User: What surface of the target does this minibinder cover? The target is the probable ribonuclease FitB, from bacteria.

Target: MYLLDTNIISELKKLDSGKIHPQVQRWAYSINLMQTKVSVVSITEIRTGILSLARKDQAQAASLDNWFTNRLLPAYRTRTLSVDTEVALICAQLHIPAKRPINDAYIAATAIAHNLTLVTRNVRDFQGLPLMLENPFE

Starting binder: SLSDKEYARKFKRLDKELKAALKKVEKSNSDEAYMNEAQAVMDQIQDVGRKAPVLKKELEKAIRLFYKIFF

The two are predicted to dock like this:
């Protein structure tokens, strides 16, 4: 069972345009997509990016918003994981001894709480944490 | 054990089933039961692809089509 980091979700979308990294495409073809989950934190990050883009390129933002609203959200309706008290308590521990970017901490805490493999390009950002990591780029 | 021609025929049937299942997913706005149905068909397609490597291009096309219900 996999938890997809925000940058992995963005990469997977690129299959349609043919711009997807070949190793990520091979990885995606090798797994059961129904066993992938996403965090509500990634939902926020993607929506924030679309809203920010709309200030500069409304047409592209509208296209991404259509994909987000009509493809990603429905497909992950039952596989989007919330931040509950358990995840929050784990997240707090991840800021000791040194603080981490808050969204990364919540995503990692979600993977720990649900015993999921975190799929990310930034494996170094999560090294030493009590979770399984996978980098489909390498 | 089936021949490559028999696997190709089975794949063609399963590909039609996949396309029908994916239409149900789309019309239902990704209802979980229909997504599970599409996955079950996709599992059979991937089994055929493992047993008949000559169908690699057809398998990749089916996977790409299935993938679109997520991304």
């Amino acid at each position: 069972m996999y938890l997809l980091d925000t940058n992995i979700i963005s990469e997977l979308k690129k299959l349609d345009s043919g711009k997807i990294h070949p190793q990520v495409q091979r990885w995606a073809y090798s797994i059961n997509l129904m066993q992938t989950k996403v965090s509500v934190v990634s939902i926020t990050e993607i929506r924030t990016g679309i809203l920010s883009l709309a200030r500069k390129d409304q047409a592209q933002a509208a296209s991404l918003d259509n994909w987000f609203t009509n493809r990603l959200l429905p497909a992950y309706r039952t596989r989007t994981l919330s931040v509950d008290t358990e995840v929050a308590l784990i997240c707090a521990q991840l800021h000791i001894p040194a603080k981490r970017p808050i969204n990364d901490a919540y995503i990692a805490a979600t993977a720990i709480a649900h015993n999921l493999t975190l799929v990310t390009r930034n494996v170094r950002d999560f090294q030493g944490l009590p979770l399984m990591l996978e980098n489909p780029f390498e | 054990s089936l021949s490559d021609k028999e696997y190709a025929r089975k794949f063609k049937r399963l590909d039609k089933e996949l396309k029908a299942a994916l239409k149900k997913v789309e019309k239902s706005n990704s209802d979980e039961a229909y997504m599970n149905e599409a996955q079950a068909v996709m599992d059979q397609i991937q089994d055929v692809g493992r047993k008949a490597p000559v169908l690699k291009k057809e398998l990749e096309k089916a996977i790409r089509l299935f993938y679109k219900i997520f991304f």

Model: It covers a patch of helices and loops where FitB's L12, L15, Y29, L33, M34 and Y76 offer hydrophobic surface, alongside polar residues such as D16, R71 and T78. The 71-residue binder meets it with its second and third helices and adjoining loops. All structures and outcomes here are computed, and none has been tested experimentally.

User: What does E32R do in the binder's second helix?

Model: It is predicted to impair binding relative to the start. The glutamate hydrogen-bonds to target T78 and rests against it. Arginine keeps a hydrogen bond but loses the packing, while binder F70 gains contact with target R79. A longer, positive side chain may sit poorly near the target's arginines.

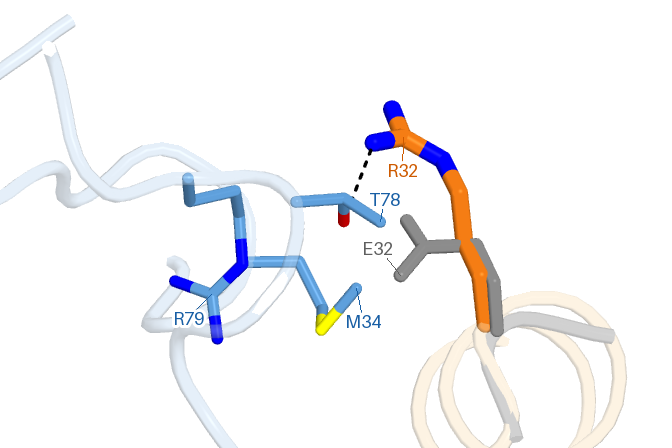
E32R beside target M34, T78 and R79, with the old side chain gray, the new one orange and target residues blue. The close-ups each come from a single predicted structure, whose polar contacts are dashed; the discussion ignores those that don't recur across predictions.

User: And N29Y, in the loop before that helix?

Model: The calculation disfavors it. Either side chain lies against target P74, and the backbone hydrogen bond to target R77 persists, so the contacts do not explain the setback.

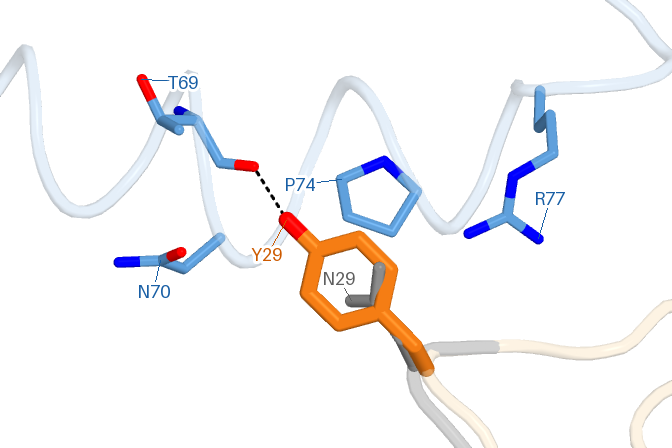
N29Y with target T69, N70, P74 and R77.

User: How does F70Y fare in the third helix?

Model: This design is expected to be a weaker binder. Phenylalanine touches target L33, M34 and Y76, whereas tyrosine loses M34. Binder Y67 also leaves target L12, moving its hydrogen bond to the backbone of target A28. The added hydroxyl may be awkward in this largely nonpolar spot.

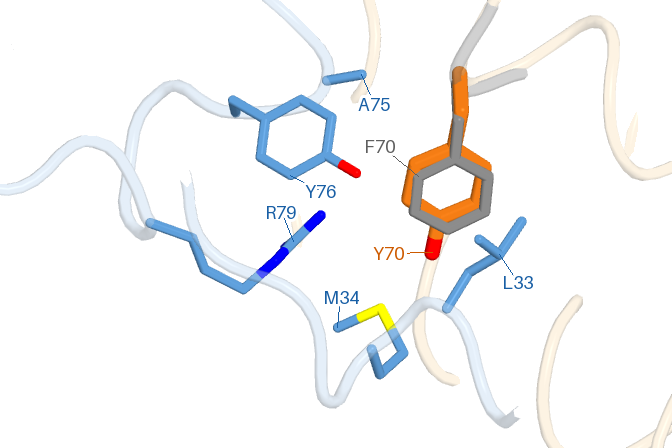
F70Y among target L33, M34, A75, Y76 and R79.

User: What about E60F, earlier in the same helix?

Model: Predicted binding is about the same. The ring leans on target Y29 as the glutamate does. Binder Q39 adds a hydrogen bond to the backbone of target M34, without evident benefit.

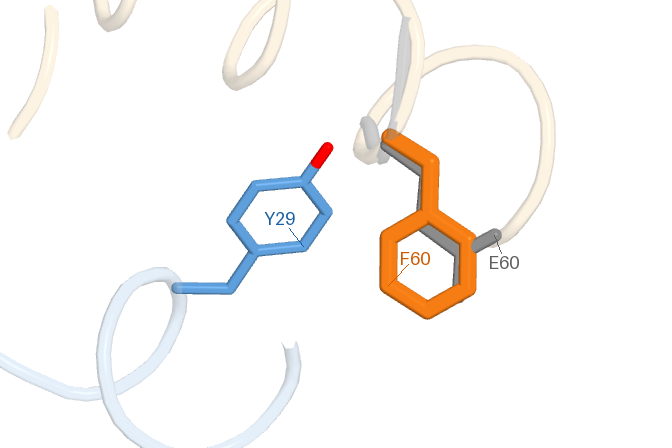
E60F next to target Y29.

User: And E60L?

Model: It is expected neither to help nor to hurt. Leucine also contacts target Y29, suggesting that a hydrophobic side chain adds little to what glutamate already supplies here. The start remains the running best.

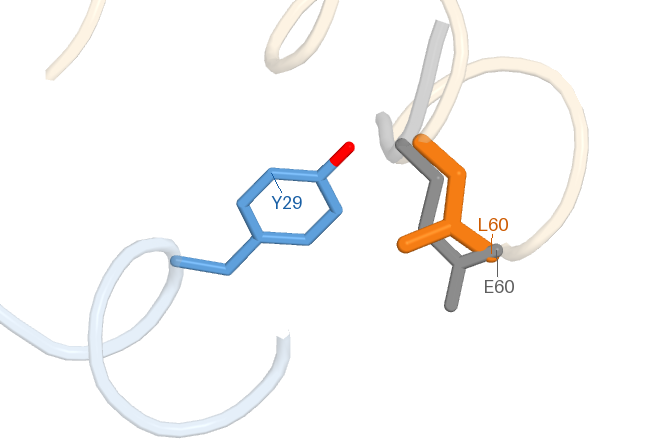
E60L next to target Y29.

User: What happens next door, with L59F?

Model: This change is predicted to improve binding and becomes the running best. Leucine has no lasting contact with the target, but phenylalanine reaches its Y29, plausibly because the larger ring spans the gap and packs well against another aromatic. Binder Q39 also gains hydrogen bonds to the backbone of target L33 and M34.

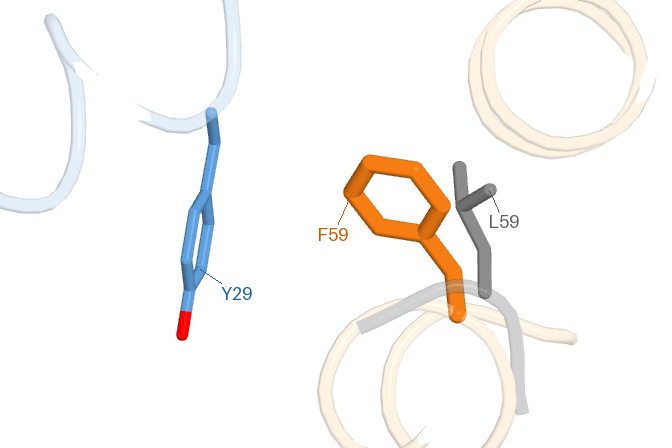
L59F next to target Y29.

User: With F59 in place, what does K68N do near the end of the third helix?

Model: The calculation has no clear preference, so K68 stays. Asparagine gives up the salt bridge to target D16 while keeping the backbone hydrogen bond to target R71. That charge pair seems to contribute little.

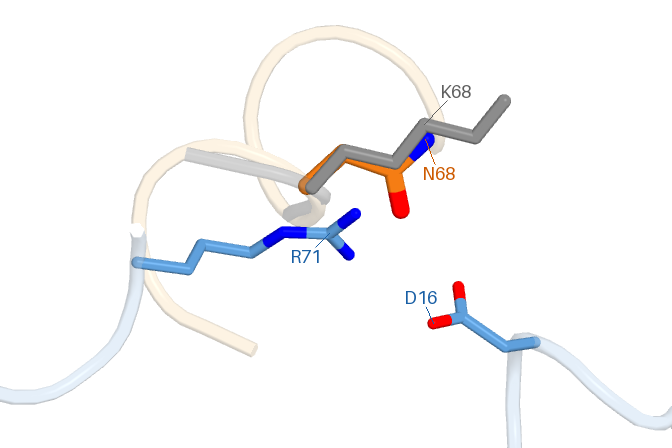
K68N with target D16 and R71.

User: What about shortening the binder's glutamate with E60D?

Model: Binding is predicted to hold steady, and the change is not kept. Aspartate only grazes target Y29, so the closer packing of glutamate appears dispensable.

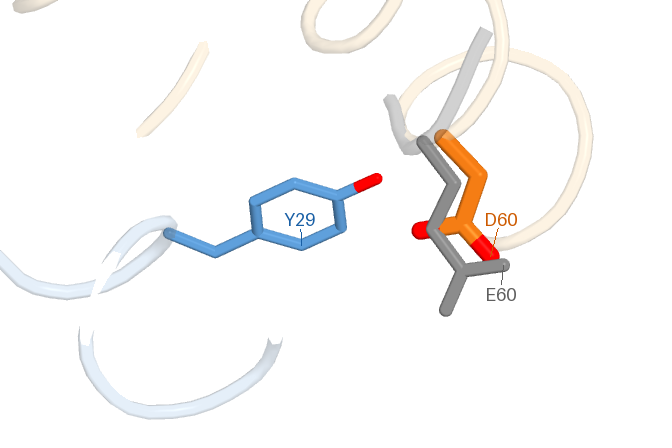
E60D next to target Y29.

User: And F71Q, at the binder's C-terminus?

Model: It is expected to bind about as well as the running best, which stands. Phenylalanine nestles against target L4, L12, L72 and Y76, with a backbone hydrogen bond to W67. Glutamine instead touches target K13 and D16 and hydrogen-bonds to the backbone of L12. Binder K68 loses its links to target D16 and R71, and binder F70 leaves target M34, while binder D43 gains a hydrogen bond to target N32. The new polar contacts may offset the losses.

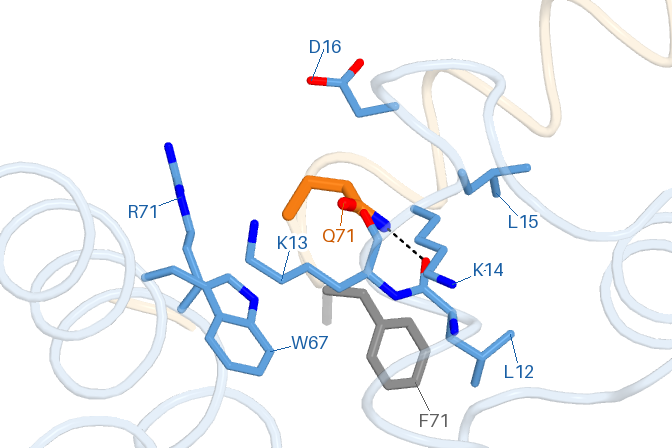
F71Q with target residues including L12, K13, D16 and W67.

User: How does S30H do, in the loop before the second helix?

Model: The calculation favors it, and it joins L59F in the running best. Histidine retains serine's contact with target P74 and backbone hydrogen bond to R77, and also reaches A75. Its ring probably covers this surface more fully, though other contacts shift too. Binder F70 gains target A75, binder F71 trades target L4 for I9, and binder K68 loses its hydrogen bond to target R71 while sitting near that like charge.

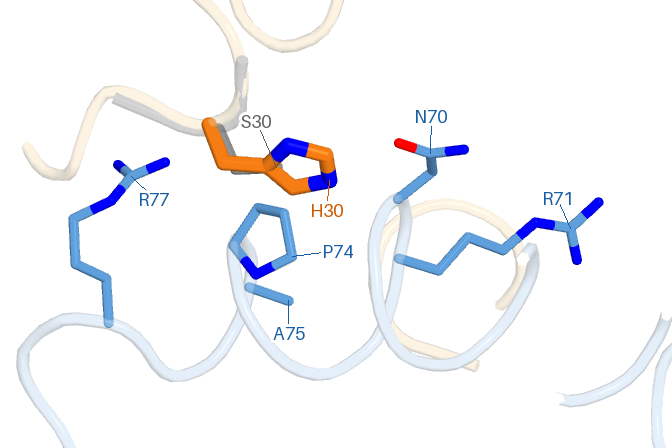
S30H with target N70, R71, P74, A75 and R77.

User: What does F59M do to that design?

Model: It is expected to hurt. Methionine does not maintain the ring's contact with target Y29. Leucine also lacks that contact, so hydrophobicity alone seems insufficient at this position.

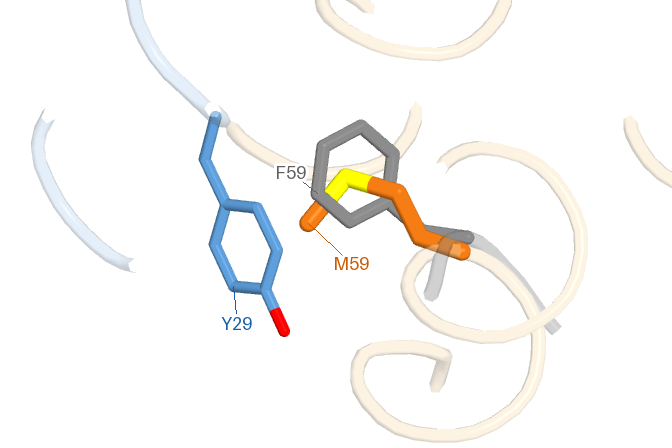
F59M next to target Y29.

User: And R64K, midway along the third helix?

Model: A weaker binder is expected. In the running best, arginine hydrogen-bonds to target Y29, whereas lysine merely brushes target L15 and Y29. Binder F71 also loses target I9. Since the charge is unchanged, arginine's reach and hydrogen-bonding group are probably what matter.

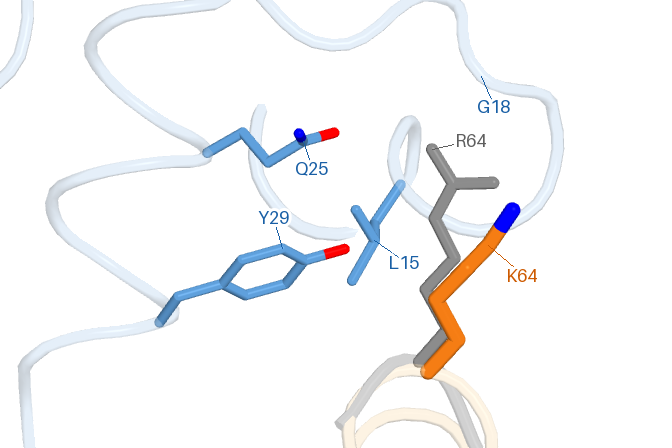
R64K with target L15, G18, Q25 and Y29.

User: Back at the C-terminus, what about F71N?

Model: Predicted binding is essentially unchanged, and F71 stays. Asparagine touches target D16 in place of the ring's contacts with target I9, L12, L33, L72 and Y76, and the backbone bond to W67 goes. Binder F70 moves from target L33 to I9 and L12, binder E26 forms a salt bridge with target R71, and binder K68 withdraws from target D16 and R71. As with glutamine, rearrangement may compensate.

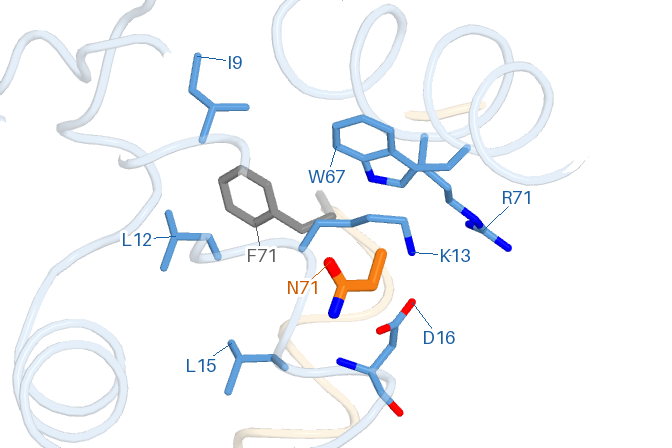
F71N with target residues including I9, L12, D16 and R71.

User: How does F70M fare?

Model: It is predicted to improve binding and is carried forward. Methionine keeps contact with target M34 but gives up L33, A75 and Y76. Binder R64 now hydrogen-bonds to the backbone of target L15. Binder K68 leaves target D16 and regains its backbone hydrogen bond to target R71, without the close approach of like charges. A slimmer, flexible side chain may let the helix settle better than either aromatic ring does.

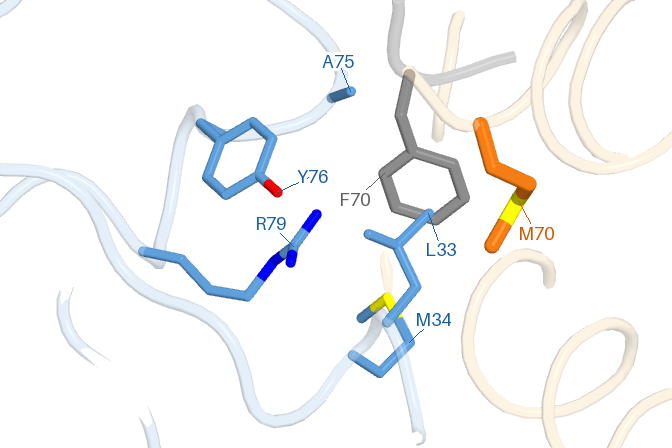
F70M among target L33, M34, A75, Y76 and R79.

User: What does D43N do in the second helix?

Model: It is neither favored nor disfavored by the calculation. Aspartate hydrogen-bonds to target N32, while asparagine hardly reaches it, suggesting that the bond is not essential.

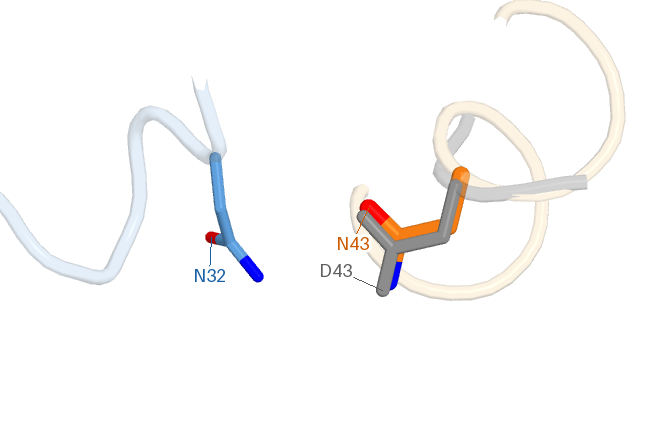
D43N next to target N32.

User: And D43L?

Model: No real change in binding is predicted, so D43 stays. Leucine replaces the hydrogen bond with packing against target N32. This position appears to tolerate charged, neutral polar and nonpolar side chains.

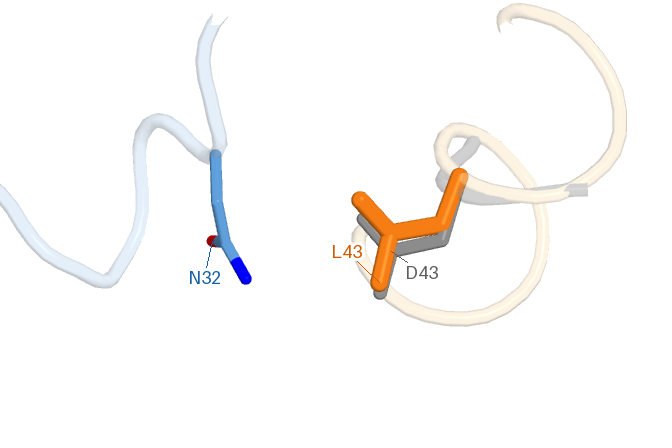
D43L next to target N32.

User: Which design is best overall?

Model: The one carrying S30H/L59F/F70M, which is expected to be a far stronger binder than the start and has a confidently predicted interface.

Final binder: SLSDKEYARKFKRLDKELKAALKKVEKSNHDEAYMNEAQAVMDQIQDVGRKAPVLKKEFEKAIRLFYKIMF

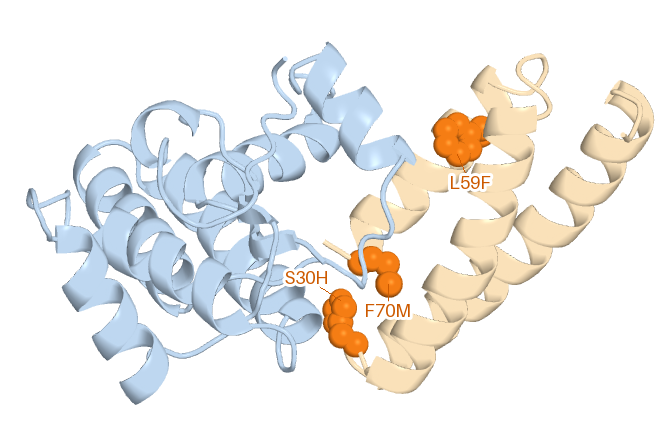
The whole final complex, with the target pale blue, the binder pale orange and side chains that differ from the start as orange spheres.

User: What does this target want from a binder?

Model: The predictions favor an aromatic ring at binder position 59 against target Y29, histidine at 30 over target P74 and A75, and flexible methionine at 70 against target M34. They also favor keeping binder R64 for hydrogen bonding, E32 beside target T78, and N29 in the loop.

In the modelled interface, binder M35, I63, F66 and Y67 supply further hydrophobic packing, and Q39 and Q46 hydrogen-bond to the target backbone, though no change tests these positions. Binder positions 43, 60, 68 and 71 tolerate the substitutions tried, even where a salt bridge or extensive packing disappears.

The predictions argue against tyrosine at binder position 29 or 70, arginine at 32, lysine at 64, and leucine or methionine at 59.